How does a small protein hold on to a surface that mixes charged, aromatic and plain polar groups? The target here, a transcriptional repressor from Spirochaetota, offers arginines, histidines and tyrosine across helices and strands. Its charged groups need partners if they are buried, while its rings and backbone need a matching shape.

Target sequence: MTKARIAVLAAIDGAEEPLSASGVAARANCDCDQATVYRALHHLETAGFAESFVLNCSEHGTERYYVSAKGPHRHWFHCEGCHRFVDLGACRIGGLVADLESELGLRVTRHTMYLSGLCAECSARSAPRAGAH

The binder is an 82-residue miniprotein that meets this site with three strands and their loops. Its starting sequence: QVYFFNENVIIEIDGKKVSALLEAFIDEEEGEEPYTELFVSPSVSLKEAAEIVKIFIEEYKQEENPSPKLLKLIEEFLKKLQ

Predicted starting complex, target first:
């Protein structure tokens, strides 16, 4: 691996939340321009060291985020109020996927999922109306 | 050489707020095919997608040193939408 790829990998492996390419650039301990950071992320994703997803936010726009591929893949929640990420933990839909594979004769090799909404803090602040079902 | 375009916009089309991300990537060293992708939310028509890509092209042309290779790639993508 190049010095740039090593620094970028360390940044995403050390992060507690998904990072945009600019977020990676700010944390990577290398003297790299943004194109070099993006190339490193692309190569790391192709090599299976990183994964990415595109997040649509009506307030902040649409952006690609990167996560470490170390360990079991994880799912994320994005708060549209404060724009923080909540770690949902390891994949909880494995049973659903297995059922679909059996019912339809599929072999699922990957899936992408994230959730968006309001975290507990933002939900309590903006809409205290009790409509929970 | 590596060329990378990654920009987003939030615009209004026919009273609808649209968020879009355009990505374009050229890696001349690895032999990979160049790519362009447009992500939009909510869904838009092909005509609306072409309008959005035109906005990205116009903004990119206004930059200090736009890459002719990236511009050509994105313009080719626009032709596919029309």

All structures, and the effects of all sequence changes, are inferred by computation rather than measured. Swaps always name binder residues, and each design is built on the running best, initially the starting sequence.

The first design is V2E+D27W. Binder V2 and D27 both lie against target R39, and D27 forms a salt bridge with it. Predicted engagement falls far below the running best, with no reliable placement of the binder. Trading a carboxylate for a bulky ring beside an arginine could be costly, but this design alone cannot separate the swaps.

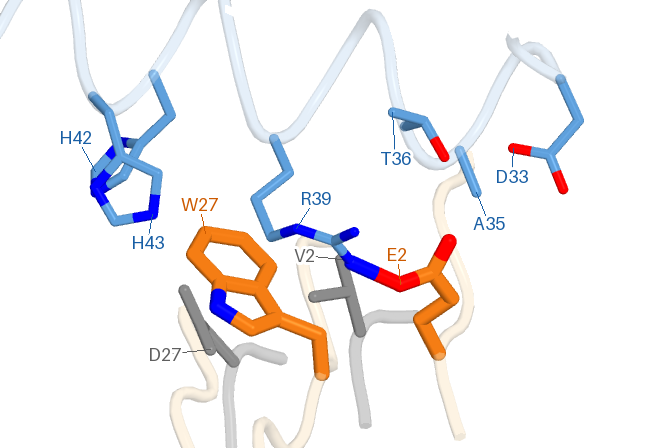
V2E+D27W near target A35, R39 and H43, with old side chains gray, new ones orange and target residues blue. These views use one predicted model apiece and draw its polar contacts as dashes; a bond that most other predictions lack is treated as absent in the text.

E29R changes a loop glutamate that also touches and pairs with target R39. The swap seems to hurt predicted binding badly. No dependable pose emerges, plausibly because an attraction to R39 has become a repulsion.

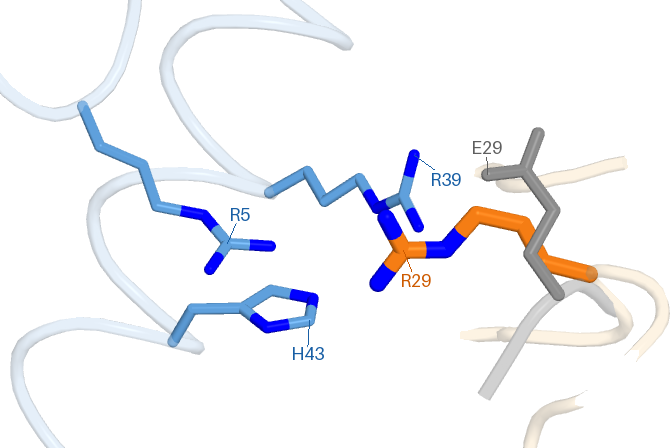
E29R laid onto the earlier design's pose, with target R5, R39 and H43.

L21I alters a second-strand leucine resting on target T62 and E63. With it, the binder is predicted to bind less tightly, and its position becomes uncertain. Isoleucine is the same size but branches nearer the backbone, so shape probably matters here.

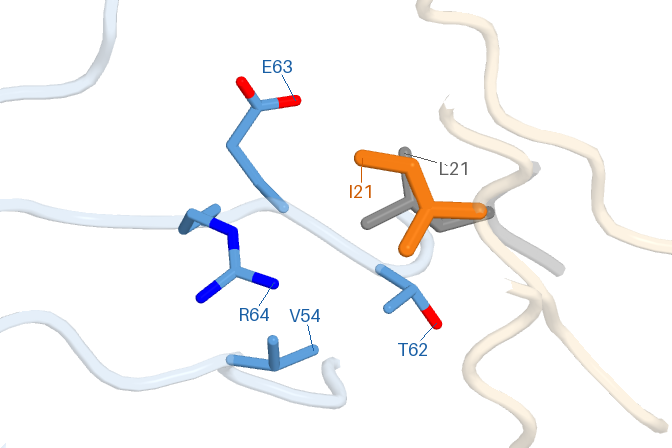
L21I with target V54, T62, E63 and R64.

V2E now comes alone, replacing the valine against target R39. Modelled engagement is comparable to the running best, and the swap is not kept. E2 gains a salt bridge to R39 and a hydrogen bond to target H43, but binder E30 loses its own bridge to R39, and contacts with target Y38 reshuffle. Gains and losses may cancel. This also points to D27W as the likely trouble in the earlier pair.

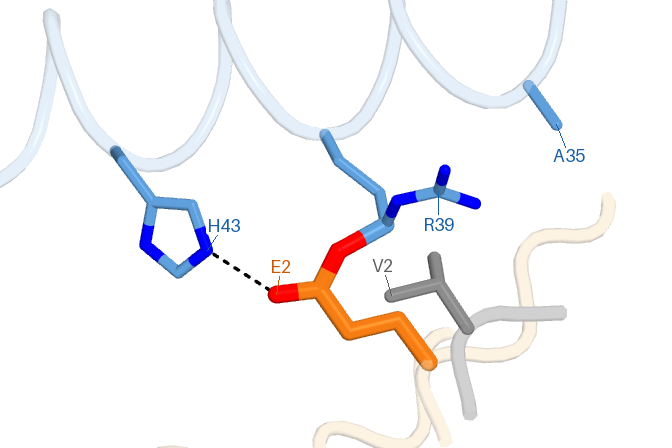
V2E with target A35, R39 and H43.

N6I changes a first-strand asparagine that has no consistent target contact. It seems to help predicted binding and joins the running best. I6 settles against target Y38, whose ring likely suits a hydrocarbon neighbor better than an amide. Elsewhere, binder S19 gives up a hydrogen bond to the target T62 backbone and leans on G61.

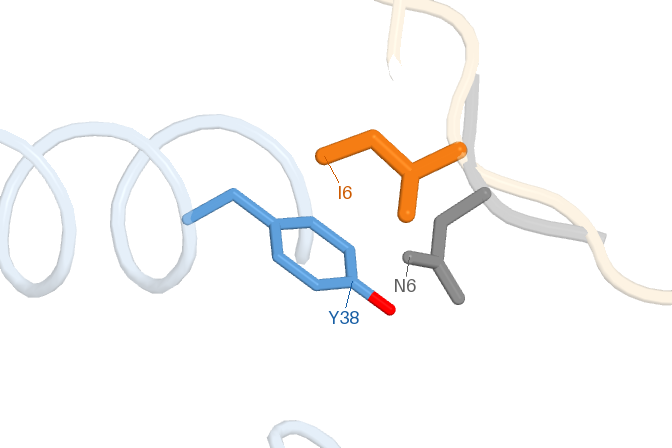
N6I with target Y38.

F25M replaces a second-strand phenylalanine lying on target R39. The binder is expected to bind about as tightly, so the running best stands. M25 rests on target H42 instead, apparently exchanging one packing contact for a similar one.

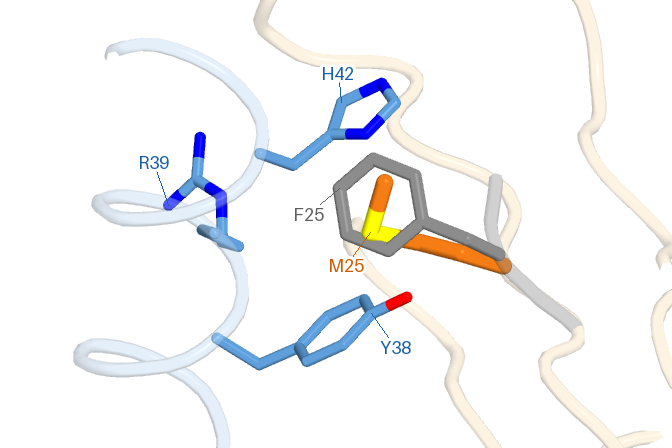
F25M with target Y38, R39 and H42.

L21A shortens the leucine over target T62 and E63. Predicted engagement is greatly reduced, and the complex has no trustworthy arrangement. Alanine presumably leaves a gap. Together with L21I, this suggests that both leucine's reach and its shape count.

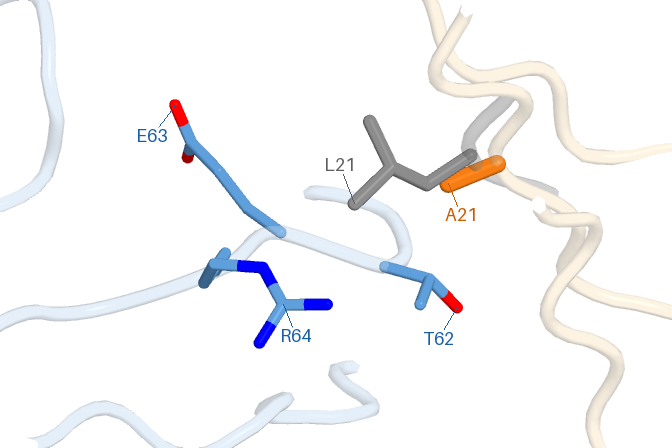
L21A with target T62, E63 and R64.

E23M replaces the second-strand glutamate that forms a salt bridge with target R64. It seems to hurt modelled binding. M23 packs against target Y38 and R64, but nonpolar contact evidently does not repay the lost charge pairing.

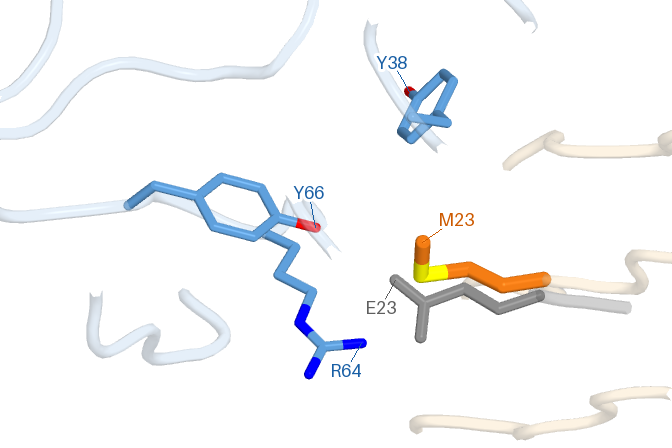
E23M with target Y38, R64 and Y66.

A20V enlarges a second-strand alanine that only grazes target T62. With it, the binder is predicted to bind far less tightly and finds no convincing pose. So faint a contact does not explain the drop; the larger side chain may crowd the binder's own fold.

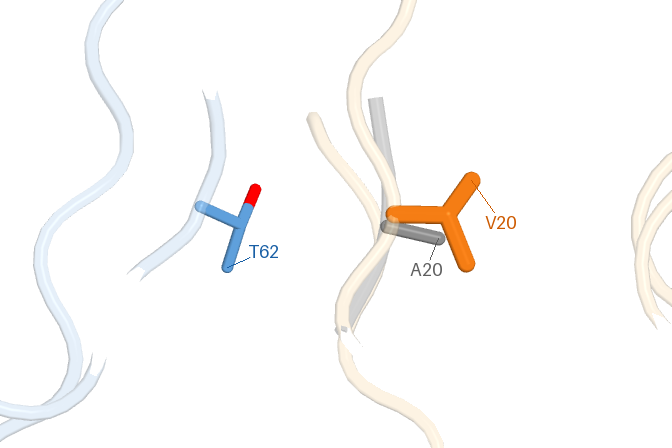
A20V with target T62.

E32L changes a loop glutamate hydrogen-bonded to target H42 and H43. Computed engagement is comparable to the running best, which stays. L32 lies against H43, and binder E37 loses its salt bridge to target R64. Packing seems able to stand in for hydrogen bonds at this position.

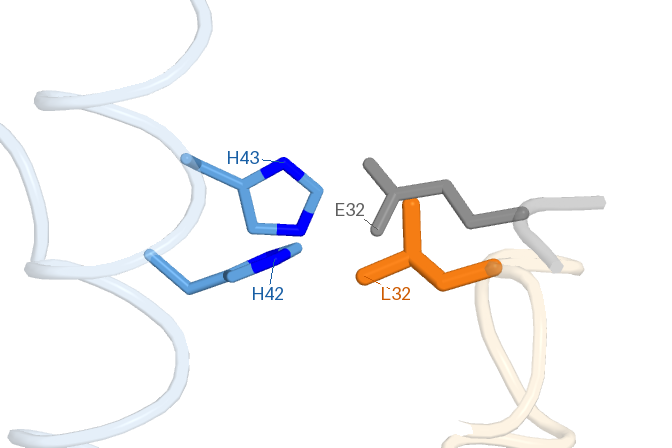
E32L with target H42 and H43.

A20Q+E29P alters both the alanine brushing target T62 and the glutamate paired with target R39. The combination seems to hurt predicted binding severely, leaving the pose unresolved. Added bulk at 20, lost charge at 29 or proline's rigid backbone could each contribute.

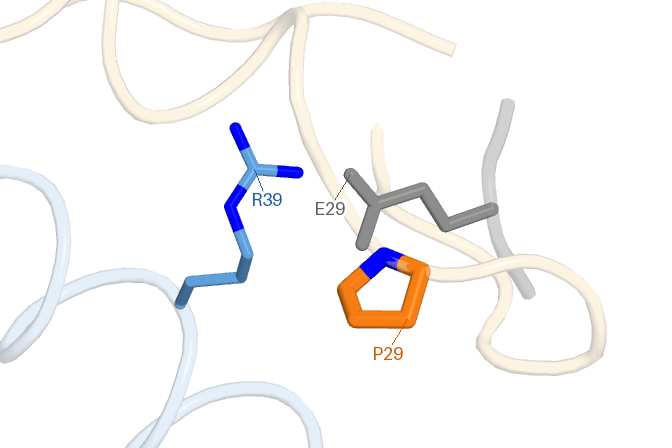
E29P with target R39.

E30D shortens a loop glutamate that forms salt bridges with target R5 and R39 and touches H43. The binder is modelled to bind about as tightly, and the swap is set aside. D30 no longer pairs with R5, but it keeps R39 and adds a hydrogen bond to H43, which may be compensation enough.

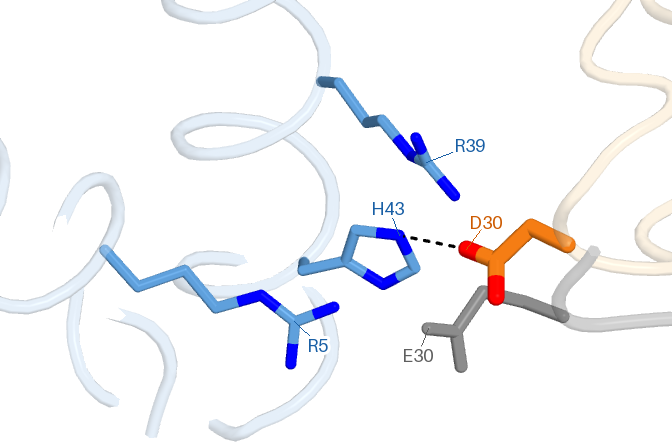
E30D with target R5, R39 and H43.

K17N replaces a second-strand lysine that just skims target S58. Predicted engagement is essentially level with the running best, so lysine stays. N17 makes no lasting contact, suggesting that this side chain contributes little.

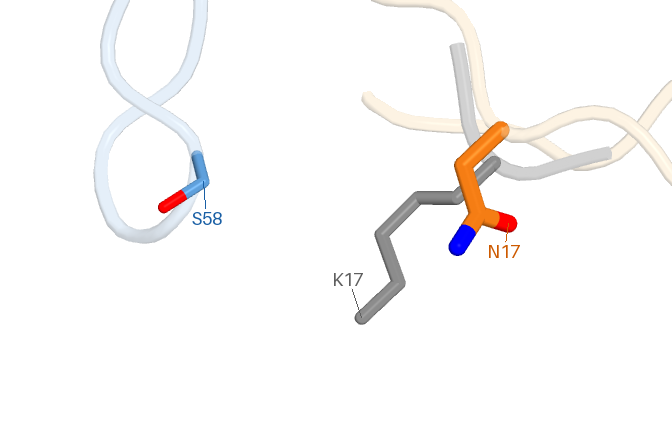
K17N with target S58.

F4V trims a first-strand phenylalanine packed against target Q34, A35 and Y38. It seems to help predicted binding and is carried forward. V4 retains A35 and Y38 while losing Q34. The contacts alone do not explain the gain, though valine favors strands and may fit more easily against the helix.

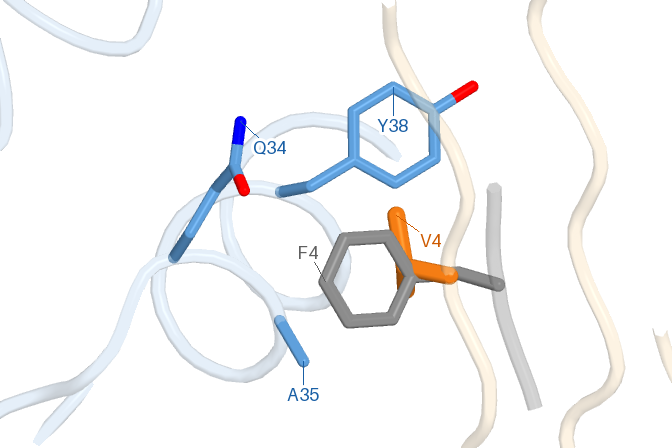
F4V with target Q34, A35 and Y38.

Next is F25M+F39H. Binder F25 now touches target Y38, R39 and H42, while binder F39, on the third strand, touches target V54 and R64. With both swaps, the binder is predicted to bind more tightly, and it becomes the running best. M25 keeps the same neighbors, and H39 stays on V54 while hydrogen-bonding to R64. Binder N8 and E32 also gain hydrogen bonds, to target E63 and H43 respectively. The earlier neutral result for F25M makes histidine the likelier contributor, but the background has changed and F39H is never tried alone.

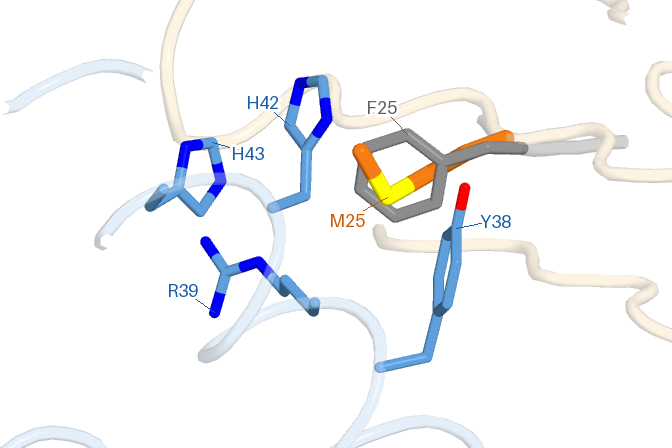
F25M with target Y38, R39, H42 and H43.

S41L enlarges a loop serine that lightly contacts target N56 and T62. Modelled engagement is reduced relative to the running best. L41 packs on N56, and binder N8 and S19 find new hydrogen bonds, but N8 loses target E63, binder I10 leaves target H60 and S19 leaves target G61. The extra bulk may nudge this edge out of its preferred fit.

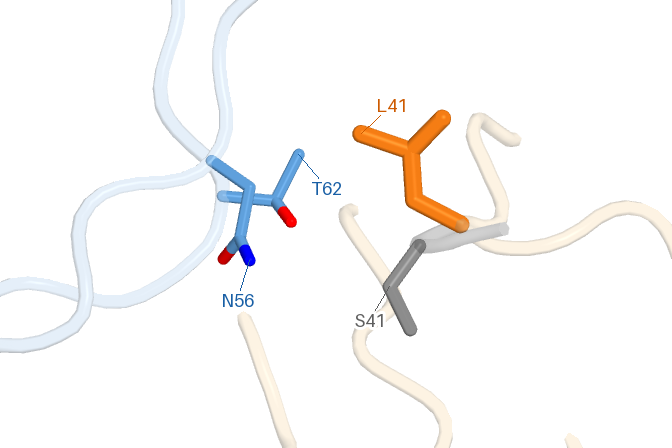
S41L with target N56 and T62.

Y35F+S41G changes a third-strand tyrosine resting on target H42, along with the serine near target N56 and T62. The pair seems not to matter for predicted binding and is not kept. F35 touches target Y38 as well as H42, G41 scarcely meets N56, and binder E23 gains a hydrogen bond to Y38. Neither hydroxyl looks essential, although opposing effects could cancel.

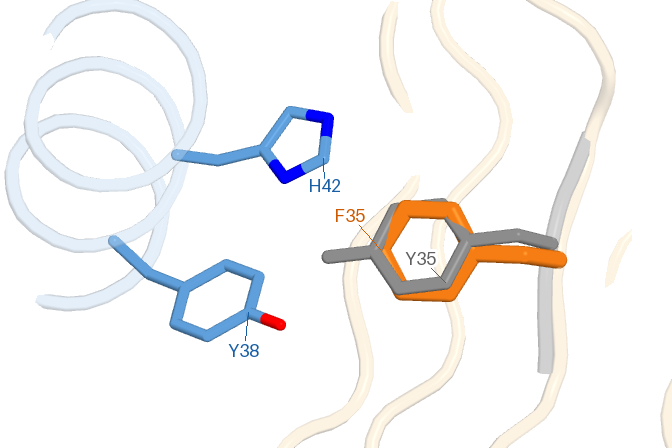
Y35F with target Y38 and H42.

The overall best is F4V+N6I+F25M+F39H, which is predicted to bind far better than the start and has a confidently modelled interface. Its sequence: QVYVFIENVIIEIDGKKVSALLEAMIDEEEGEEPYTELHVSPSVSLKEAAEIVKIFIEEYKQEENPSPKLLKLIEEFLKKLQ

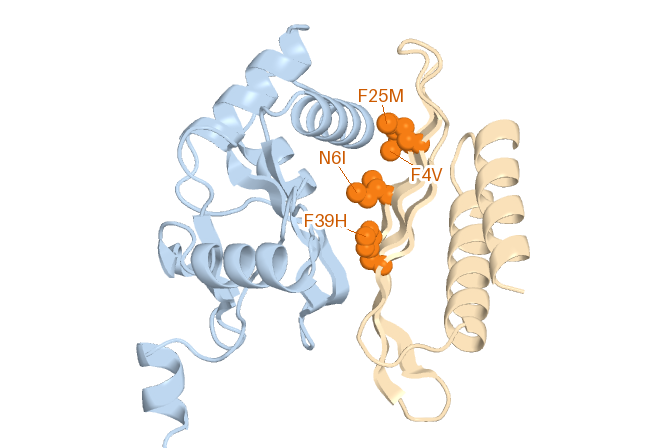
The final complex, with the target pale blue, the binder pale orange and side chains that differ from the start as orange spheres.

For this target, the predictions favor acidic partners for the arginines. Binder D27, E29 and E30 gather around target R39, with aspartate also acceptable at 30, while binder E23 and E37 pair with target R64. A further acid at position 2 brings no clear gain. Around target Y38 they favor aliphatic packing, with valine at binder position 4 and isoleucine at 6, and either methionine or phenylalanine at 25. Along the target's strands, they favor leucine at binder position 21 over T62 and E63 and, less certainly, histidine at 39 beside V54 and R64. Binder positions 17 and 32 look more forgiving.

The predictions argue against a positive charge at binder position 29, replacing the acid at 23 with a nonpolar group, and shortening or rebranching L21. They also disfavor added bulk at 20 or 41, and probably tryptophan at 27.